An aspartate lies between a threonine and a phenylalanine on one strand of the DUF6265 domain-containing protein from Arenimonas, and charged and aromatic side chains of a 92-residue minibinder gather around it. That protein is the target here, although the sequence may cover only one domain of it.

Target sequence: MPTTETLIRPACLAMLLLVAPCRAADTDPARPDLSWLVGDWCSPAGQTRIEEHWLLRGGVLLGLGASTRGDKLTDFEYTRIEPRGTGWVFIAQPGGAPPTEFAQADSHGQRVDFRNLAHDFPQRVSYWRDDTGLHAEIAGPGRDGEQRIGFDYTACPAD

Starting binder: MADAERLYELAEELVESDSRLSEVRSILGDEVEVDGDILYYERVAQDEEGRELTLYVLAKVDGDRILLLEANVVEADPDNSPKYVRKFYARR

This is the structural model for those sequences.
Amino acid sequence: MPTTETLIRPACLAMLLLVAPCRAADTDPARPDLSWLVGDWCSPAGQTRIEEHWLLRGGVLLGLGASTRGDKLTDFEYTRIEPRGTGWVFIAQPGGAPPTEFAQADSHGQRVDFRNLAHDFPQRVSYWRDDTGLHAEIAGPGRDGEQRIGFDYTACPAD
Amino acid sequence: MADAERLYELAEELVESDSRLSEVRSILGDEVEVDGDILYYERVAQDEEGRELTLYVLAKVDGDRILLLEANVVEADPDNSPKYVRKFYARR
């Protein structure tokens, strides 16, 4: 009867293989440091550019996702990561829509995982950084079990 | 029928269809572009008041499989950034 809308965020883009054996050496009992997320992050070169930009101001990570084709803006998303208790909350507003919140589930090293099991898709949003760049993954229930969709970024080219 | 209404009907068809790349191409026609693992399509229409609306389709592909498809109908606004009128999503 009403249209079924699955909230999908093109701004959270990264492709990743199924196994992530990385394990943080330790987890700080205070709120994890997410400053490694800060930067201007771009998809591989192509006709469609997908970007995430993160900056840290006043203890809040402010994020902007954008997809462009040539000089046309084809999609955008406001995001932020705010302190919540001893952890973080990831807050997404695709196209400026009302926010959806994902509470921090885990963090180790330069990786953070966020979760909202009440959402239909995604139920998890993850970011990590390594020597190849910034990576993001969204995940949740699919037709054939859990589905994971990954996004890989490198630093955006200079203007 | 109004040109703009076809943009919404097309977006709904994409979200509800079997989302293989071949079927998306069948629905959208020859102007579908695939570059790497990104599918792109755009279609412009005007409403009865002459406002320009654009359907943007963006999808993440893996071979013939559509992993994620998003269709956005966007209104051109000469005073501001484009305003999203409606977003349609499909997960495969």
């Amino acid at each position: 009867m009403p249209t079924t809308e699955t909230l999908i965020r093109p701004a959270c883009l990264a492709m990743l293989l199924l196994v992530a054996p990385c394990r943080a050496a330790d987890t700080d009992p205070a709120r994890p440091d997410l400053s490694w997320l800060v930067g201007d992050w771009c998809s591989p070169a192509g006709q469609t550019r997908i970007e995430e930009h993160w900056l840290l101001r006043g203890g809040v990570l402010l994020g902007l996702g954008a997809s462009t084709r040539g000089d046309k803006l084809t999609d955008f998303e406001y995001t932020r990561i705010e302190p919540r208790g001893t952890g973080w909350v990831f807050i997404a507003q695709p196209g400026g829509a009302p926010p959806t919140e994902f509470a921090q589930a885990d963090s180790h090293g330069q990786r953070v995982d966020f979760r909202n099991l009440a959402h239909d898709f995604p139920q998890r949003v993850s970011y990590w950084r390594d020597d190849t760049g910034l990576h993001a993954e969204i995940a949740g229930p699919g037709r054939d079990g859990e589905q994971r969709i990954g996004f890989d970024y490198t630093a955006c080219p200079a203007d | 029928m109004a040109d703009a209404e076809r943009l919404y009907e097309l977006a709904e068809e994409l979200v509800e269809s079997d989302s293989r790349l071949s079927e998306v191409r069948s629905i959208l026609g020859d102007e579908v572009e695939v570059d790497g693992d990104i599918l792109y399509y755009e279609r412009v229409a005007q409403d009865e008041e002459g406002r320009e609306l654009t359907l943007y389709v963006l999808a993440k592909v893996d071979g013939d499989r559509i992993l994620l498809l998003e269709a956005n109908v966007v209104e051109a606004d000469p005073d501001n950034s484009p305003k999203y009128v409606r977003k349609f999503y499909a997960r495969r």

All structures and binding outcomes here are computed predictions, and none comes from an assay. Each candidate makes one substitution in the working design, meaning the best binder so far, and is compared with it. The starting binder is the first working design.

E33I replaces a glutamate on the binder's first strand that forms a salt bridge with target R69. The mutant is classed as affinity-reducing in the prediction and is set aside. It has no reliable placement on the target, so the cause is uncertain, but a branched hydrocarbon is probably a poor neighbour for a charged arginine.

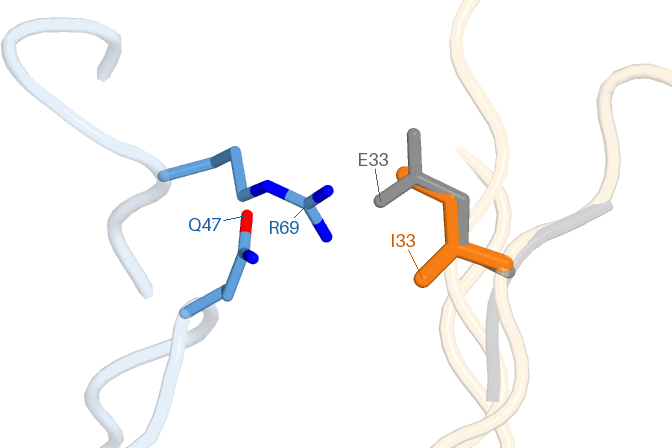
E33I is laid onto the earlier pose near target Q47 and R69, with the old side chain gray, the new one orange and target residues blue. Dashes in these pictures mark polar contacts in a single prediction; the text counts only contacts that most of the models share.

E33N puts a neutral amide in place of the same partner of target R69. With this variant, the binder is predicted to bind about as before, and E33 stays. The pose is again uncertain. The result suggests that the salt bridge is dispensable if the replacement is small and polar.

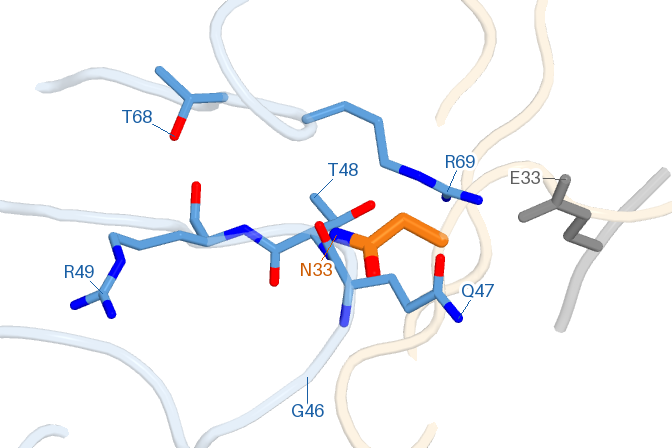
E33N is laid onto the earlier pose beside target residues including Q47, T48 and R69.

N80G removes a binder loop side chain that has no lasting contact with the target. Introduced into the binder, it gives a predicted affinity that is roughly conserved, and it is not kept. The glycine also stays clear of the target. Elsewhere, binder Y56 and K60 gain contact with target K72 and I149, while binder Y40 leaves target T74, with little apparent net effect.

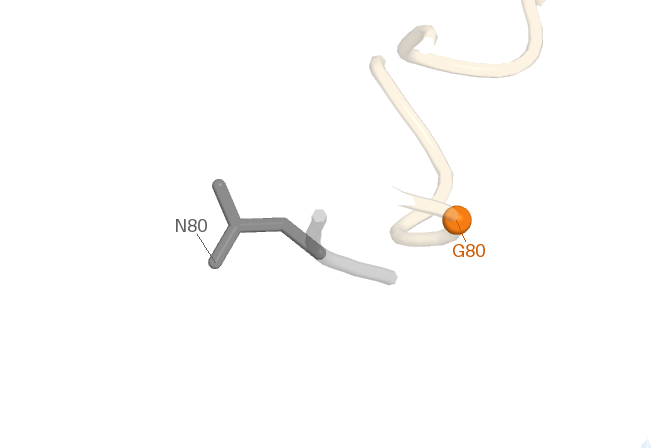
N80G is shown with the old binder laid onto the new pose and no target residue close enough to draw.

R92S shortens the binder's last residue, which only grazes target Q147. Carrying it, the binder is expected to attach with about equal firmness, so R92 remains. The pose shifts, the serine brushes target P122, and binder Y40 loses target T74. In this design the arginine seems to have little to lose.

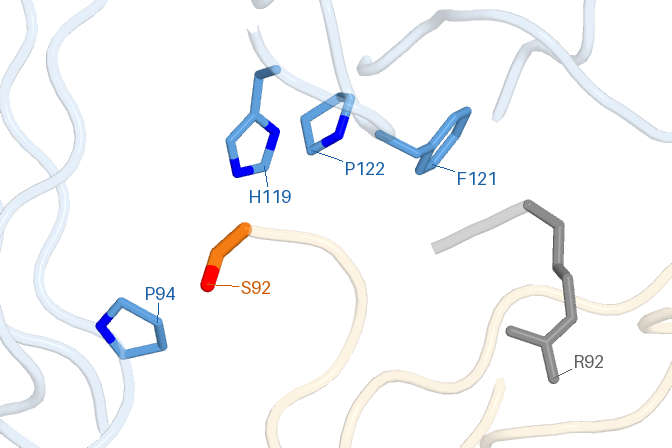
R92S is shown with the old binder laid onto the new pose, near target P94, H119, F121 and P122.

K60I changes a lysine on the binder's third strand that hydrogen-bonds to the backbone of target G150 and rests against F151. In the prediction it appears to compromise binding, and it is dropped. No dependable pose emerges. Lysine probably suits this spot because its carbon chain can lie along a ring while its amine reaches the backbone, and isoleucine offers neither that reach nor a donor.

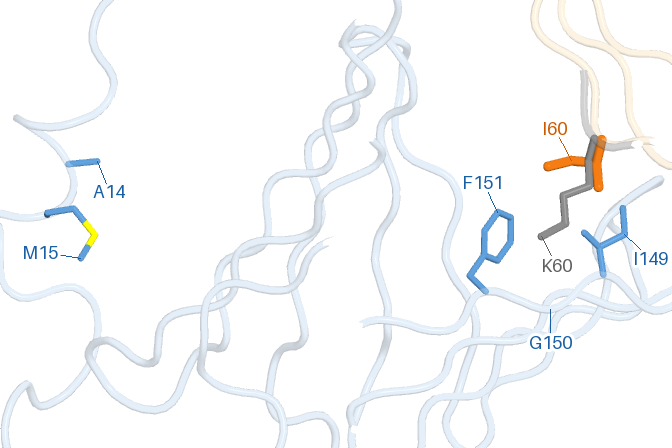
K60I is shown with target residues including I149, G150 and F151.

E33R reverses the charge of the binder glutamate paired with target R69. The predicted classification is affinity-reducing, and the working design is unchanged. The complex cannot be modelled with confidence, but repulsion between the arginines is a likely cause. Taken together, the variants suggest that position 33 tolerates a neutral amide better than a hydrophobic or positive group.

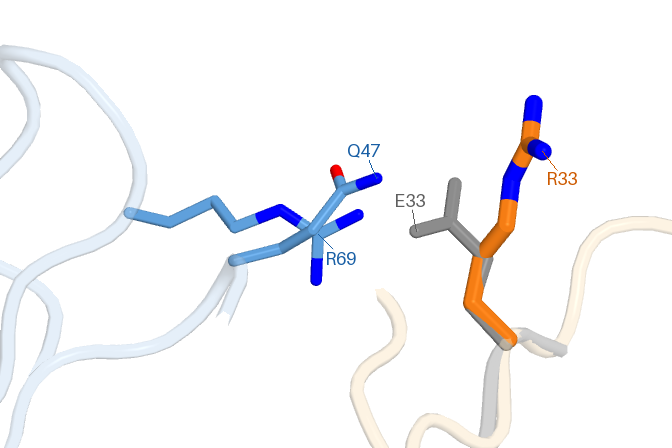
E33R is laid onto the earlier pose near target Q47 and R69.

D35S shortens an aspartate on the binder's first strand that hydrogen-bonds to the backbone of target Q47. Once it is made, the binder is predicted to bind more loosely, so D35 stays. The pose is unresolved. Serine may be too short to keep a bond that helps hold this particular design in place.

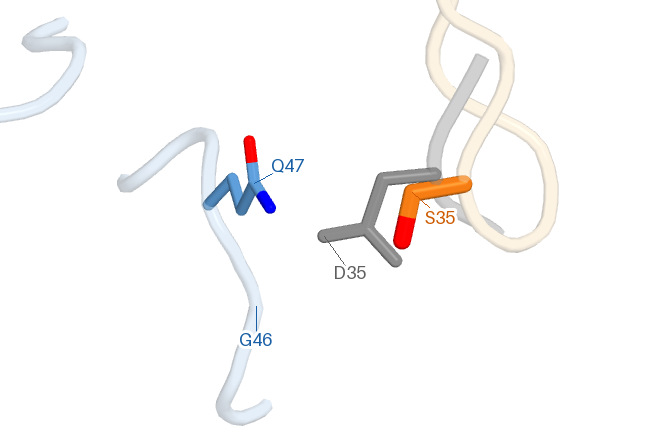
D35S is shown beside target G46 and Q47.

Y84K replaces a tyrosine on the binder's fifth strand. The tyrosine hydrogen-bonds to the target backbone at T74, D75 and F76 and to the D75 side chain, and it lies against D75, F76 and G95. Predicted affinity is compromised, and the candidate is discarded. No trustworthy pose is found. Although lysine could in principle pair with target D75, this patch seems to need a broad, flat ring.

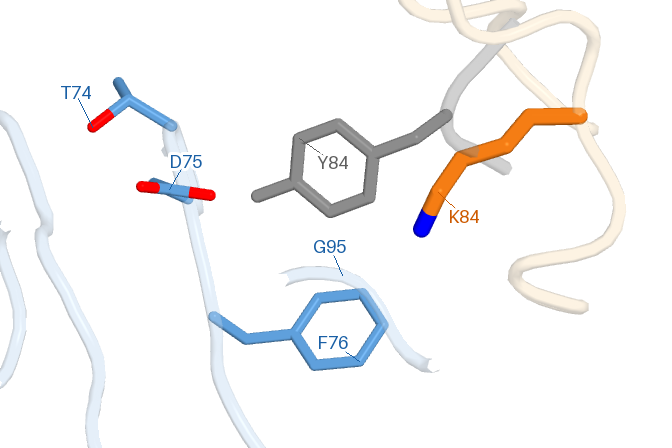
Y84K is laid onto the earlier pose near target T74, D75, F76 and G95.

L67F enlarges a leucine on the binder's fourth strand that leans on target I149. Carrying it, the binder is predicted to attach more firmly, and this becomes the working design. The phenylalanine keeps I149 and also reaches target F121, I138 and Q147, probably filling a largely hydrophobic patch that leucine only borders.

The pose shifts as well. The backbone of binder S17 hydrogen-bonds to target R143, and binder L58 and K60 settle against target I50 and I149. Binder Y40 and L68 lose target T74 and I149, respectively.

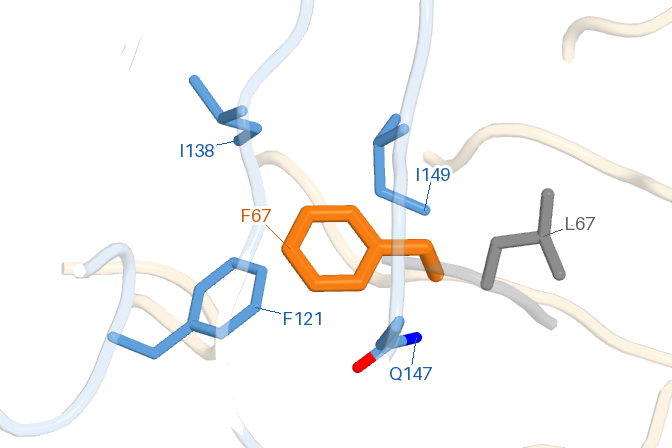
L67F is shown with target F121, I138, Q147 and I149.

L58Q puts a polar amide on the binder's third strand, where leucine sits against target T48 and I50. As modelled, it appears to weaken binding, and it is not adopted. The variant has no convincing pose. Glutamine is likely costly to bury against the hydrocarbon of target I50.

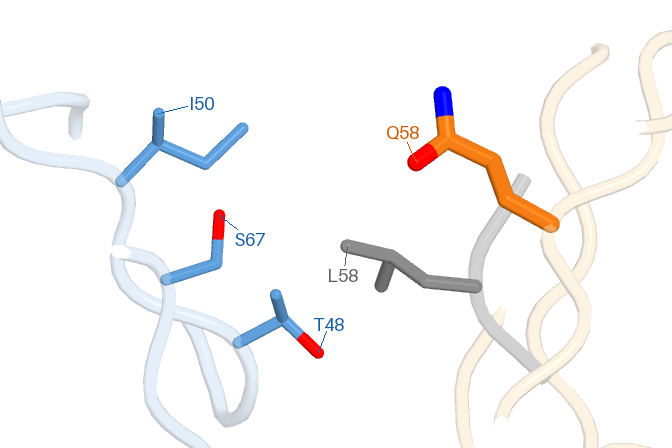
L58Q is shown with target T48, I50 and S67.

A90K adds a long, positive side chain on the binder's fifth strand, where alanine makes no consistent target contact. The mutant is classed as about affinity-neutral in the prediction, and A90 stays. The lysine finds no stable partner either, which probably explains the lack of effect.

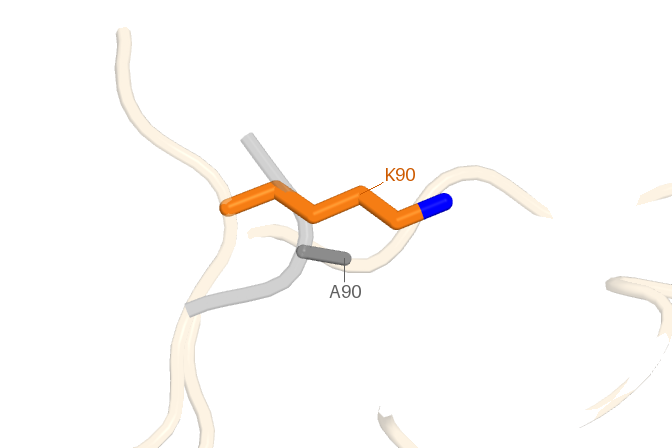
A90K is shown with no target residue close enough to draw.

Y84F removes the hydroxyl from the binder tyrosine, which in the current pose lies against target D75 and F76 without its earlier hydrogen bonds. With this variant, the binder is predicted to bind far more tightly, and the working design becomes L67F+Y84F. The ring now runs along target L73, T74, D75 and F76. Binder K87 gains contact with target P94, while binder D35 loses its bond to the target Q47 backbone. A hydroxyl without a partner is costly to bury, so removing it plausibly lets the ring sit closer to the strand.

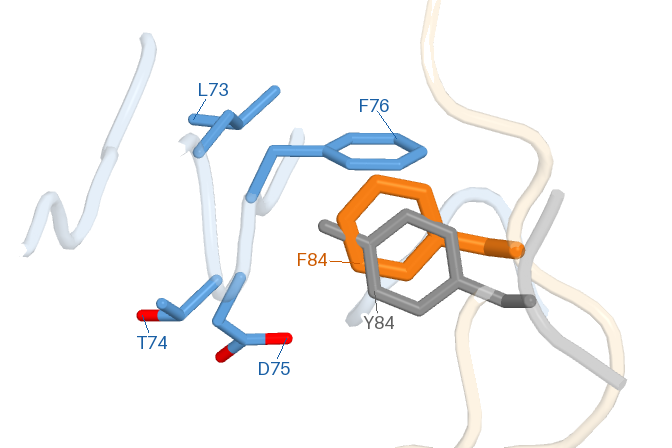
Y84F is shown with target L73, T74, D75 and F76.

P82E replaces a proline in the binder loop before the fifth strand, where it has no persistent target contact. The predicted affinity is severely compromised, and P82 stays. The glutamate merely skims target L73, while binder R92 loses the salt bridge it now has with target E77 and its contacts with target F90 and A92. Local contacts do not explain so large a drop. The proline may help shape the loop leading into the strand that carries binder F84.

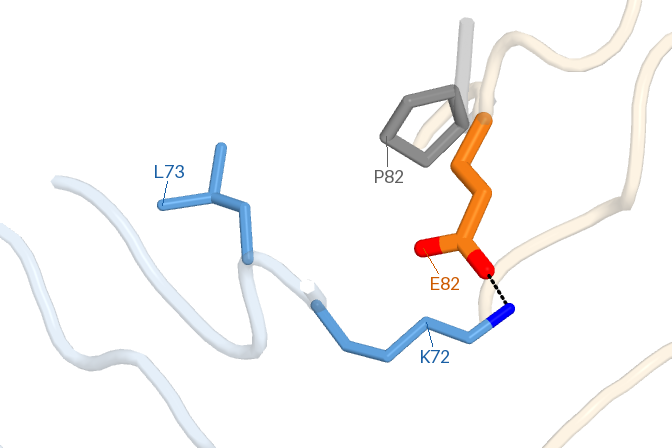
P82E is shown near target K72 and L73.

L58Q is next applied to the L67F+Y84F design, where the leucine still rests on target T48 and I50. The binder is expected to attach far less firmly, and the candidate is rejected. Once more there is no reliable pose. A loss in both backgrounds supports the inference that this spot needs a nonpolar side chain.

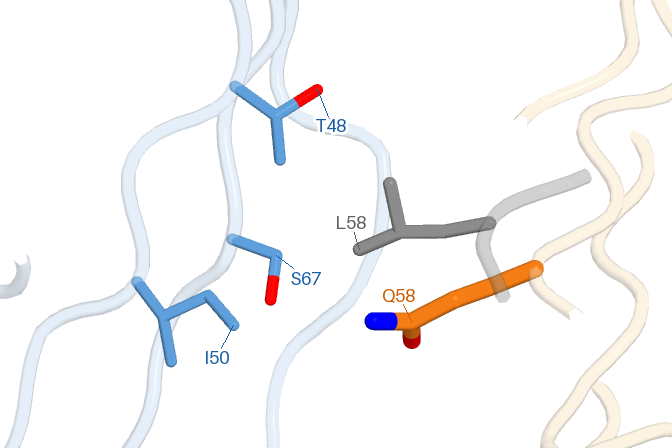
L58Q is shown beside target T48, I50 and S67.

E70P changes a glutamate on the binder's fourth strand that hydrogen-bonds to target S67 and lies against target D75, despite their like charges. In the prediction it appears to compromise binding greatly, so E70 stays. The pose is undetermined. Proline removes the bond to S67 and lacks the backbone NH used in strand pairing, so it may also distort the binder's sheet.

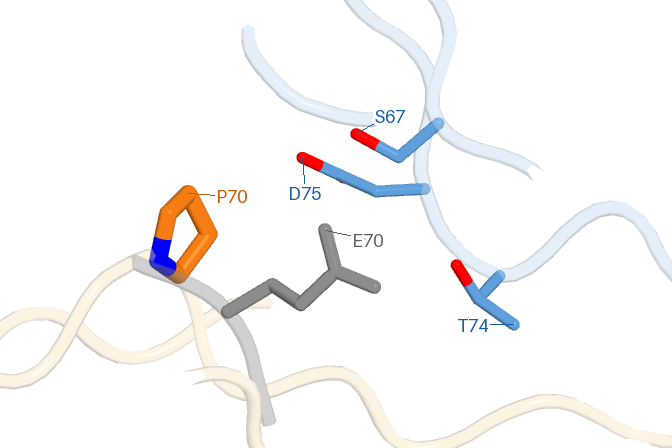
E70P is shown with target S67, T74 and D75.

E70Y replaces that glutamate, next to target S67 and D75, with an uncharged aromatic side chain. The predicted classification is strongly affinity-reducing, and it is not carried forward. The tyrosine lies against both residues and hydrogen-bonds to target T74, but the pose moves. Binder D18, E33 and K87 pick up contacts with target R143, Q47 and G95, respectively.

Meanwhile, the salt bridges from binder E42 to target K72 and from binder K87 to target D75 disappear, as does the backbone bond from binder S17 to target R143. The bulky ring probably displaces more than removing the like charge repays.

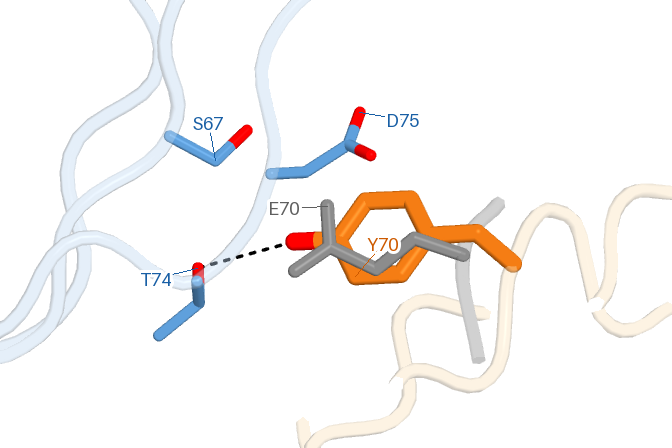
E70Y is shown with target S67, T74 and D75.

F84H puts a smaller, polar ring where the binder's phenylalanine covers target L73 through F76. With this change, the binder is predicted to bind more loosely, and F84 is retained. Histidine keeps target D75 and F76 but loses L73 and T74. Along with the tyrosine and lysine results, this suggests a preference for a wholly nonpolar ring.

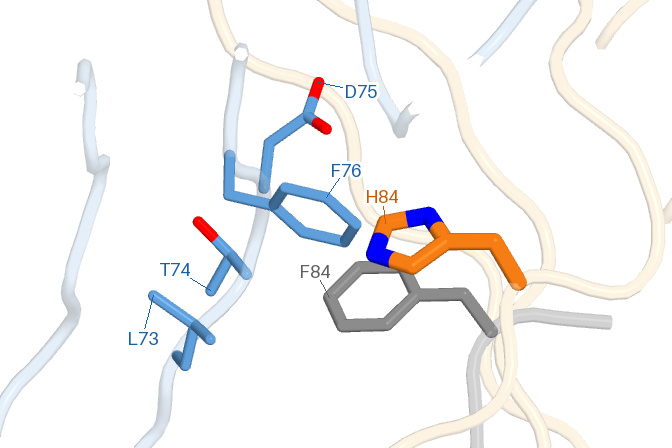
F84H is shown with target L73, T74, D75 and F76.

D35S is now made in the L67F+Y84F design, where the binder aspartate only brushes target G46 and Q47. Predicted affinity is approximately conserved, and the working design stays as it is. The serine has no lasting target contact. The same substitution was predicted to weaken the starting binder, probably because D35 then had a hydrogen bond to lose.

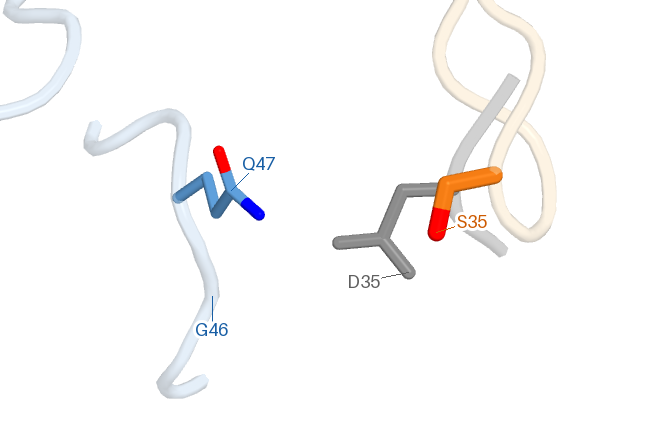
D35S is shown near target G46 and Q47.

The best design overall is L67F+Y84F. It is predicted to bind far better than the starting binder, and its interface is modelled with confidence.

Final binder: MADAERLYELAEELVESDSRLSEVRSILGDEVEVDGDILYYERVAQDEEGRELTLYVLAKVDGDRIFLLEANVVEADPDNSPKFVRKFYARR

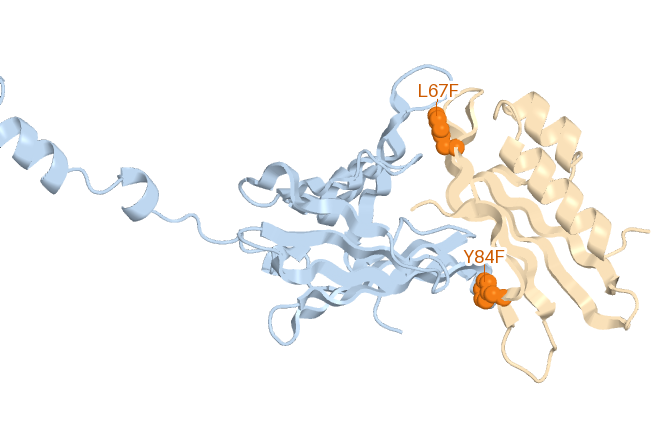
The whole final complex is shown with the target pale blue, the binder pale orange and the side chains that differ from the start as orange spheres.

Against this target, the predictions favor nonpolar side chains on the binder's strands: phenylalanine at 84 along target L73 to F76, phenylalanine at 67 by target Q147 and I149, and leucine at 58 over target T48 and I50. They also favor keeping binder K60, which reaches the target G150 backbone, and binder E70, which bonds to target S67 and outperforms both replacements tried despite nearby target D75.

Salt bridges surround these contacts in the final model, including binder E33, E42 and K87 with target R69, K72 and D75. Of these only E33 is varied, and its results favor an acidic or small polar residue. Binder positions 35, 80, 90 and 92 accept the substitutions tried when they barely engage the target, but that freedom may depend on the pose, and R92 is well engaged in the final model.

The predictions argue against polar or charged groups at binder position 84, glutamine at 58, isoleucine at 60, proline or a bulky ring at 70, and hydrophobic or positive residues at 33. They also favor keeping the binder's loop proline at 82, even though it makes no lasting contact with the target.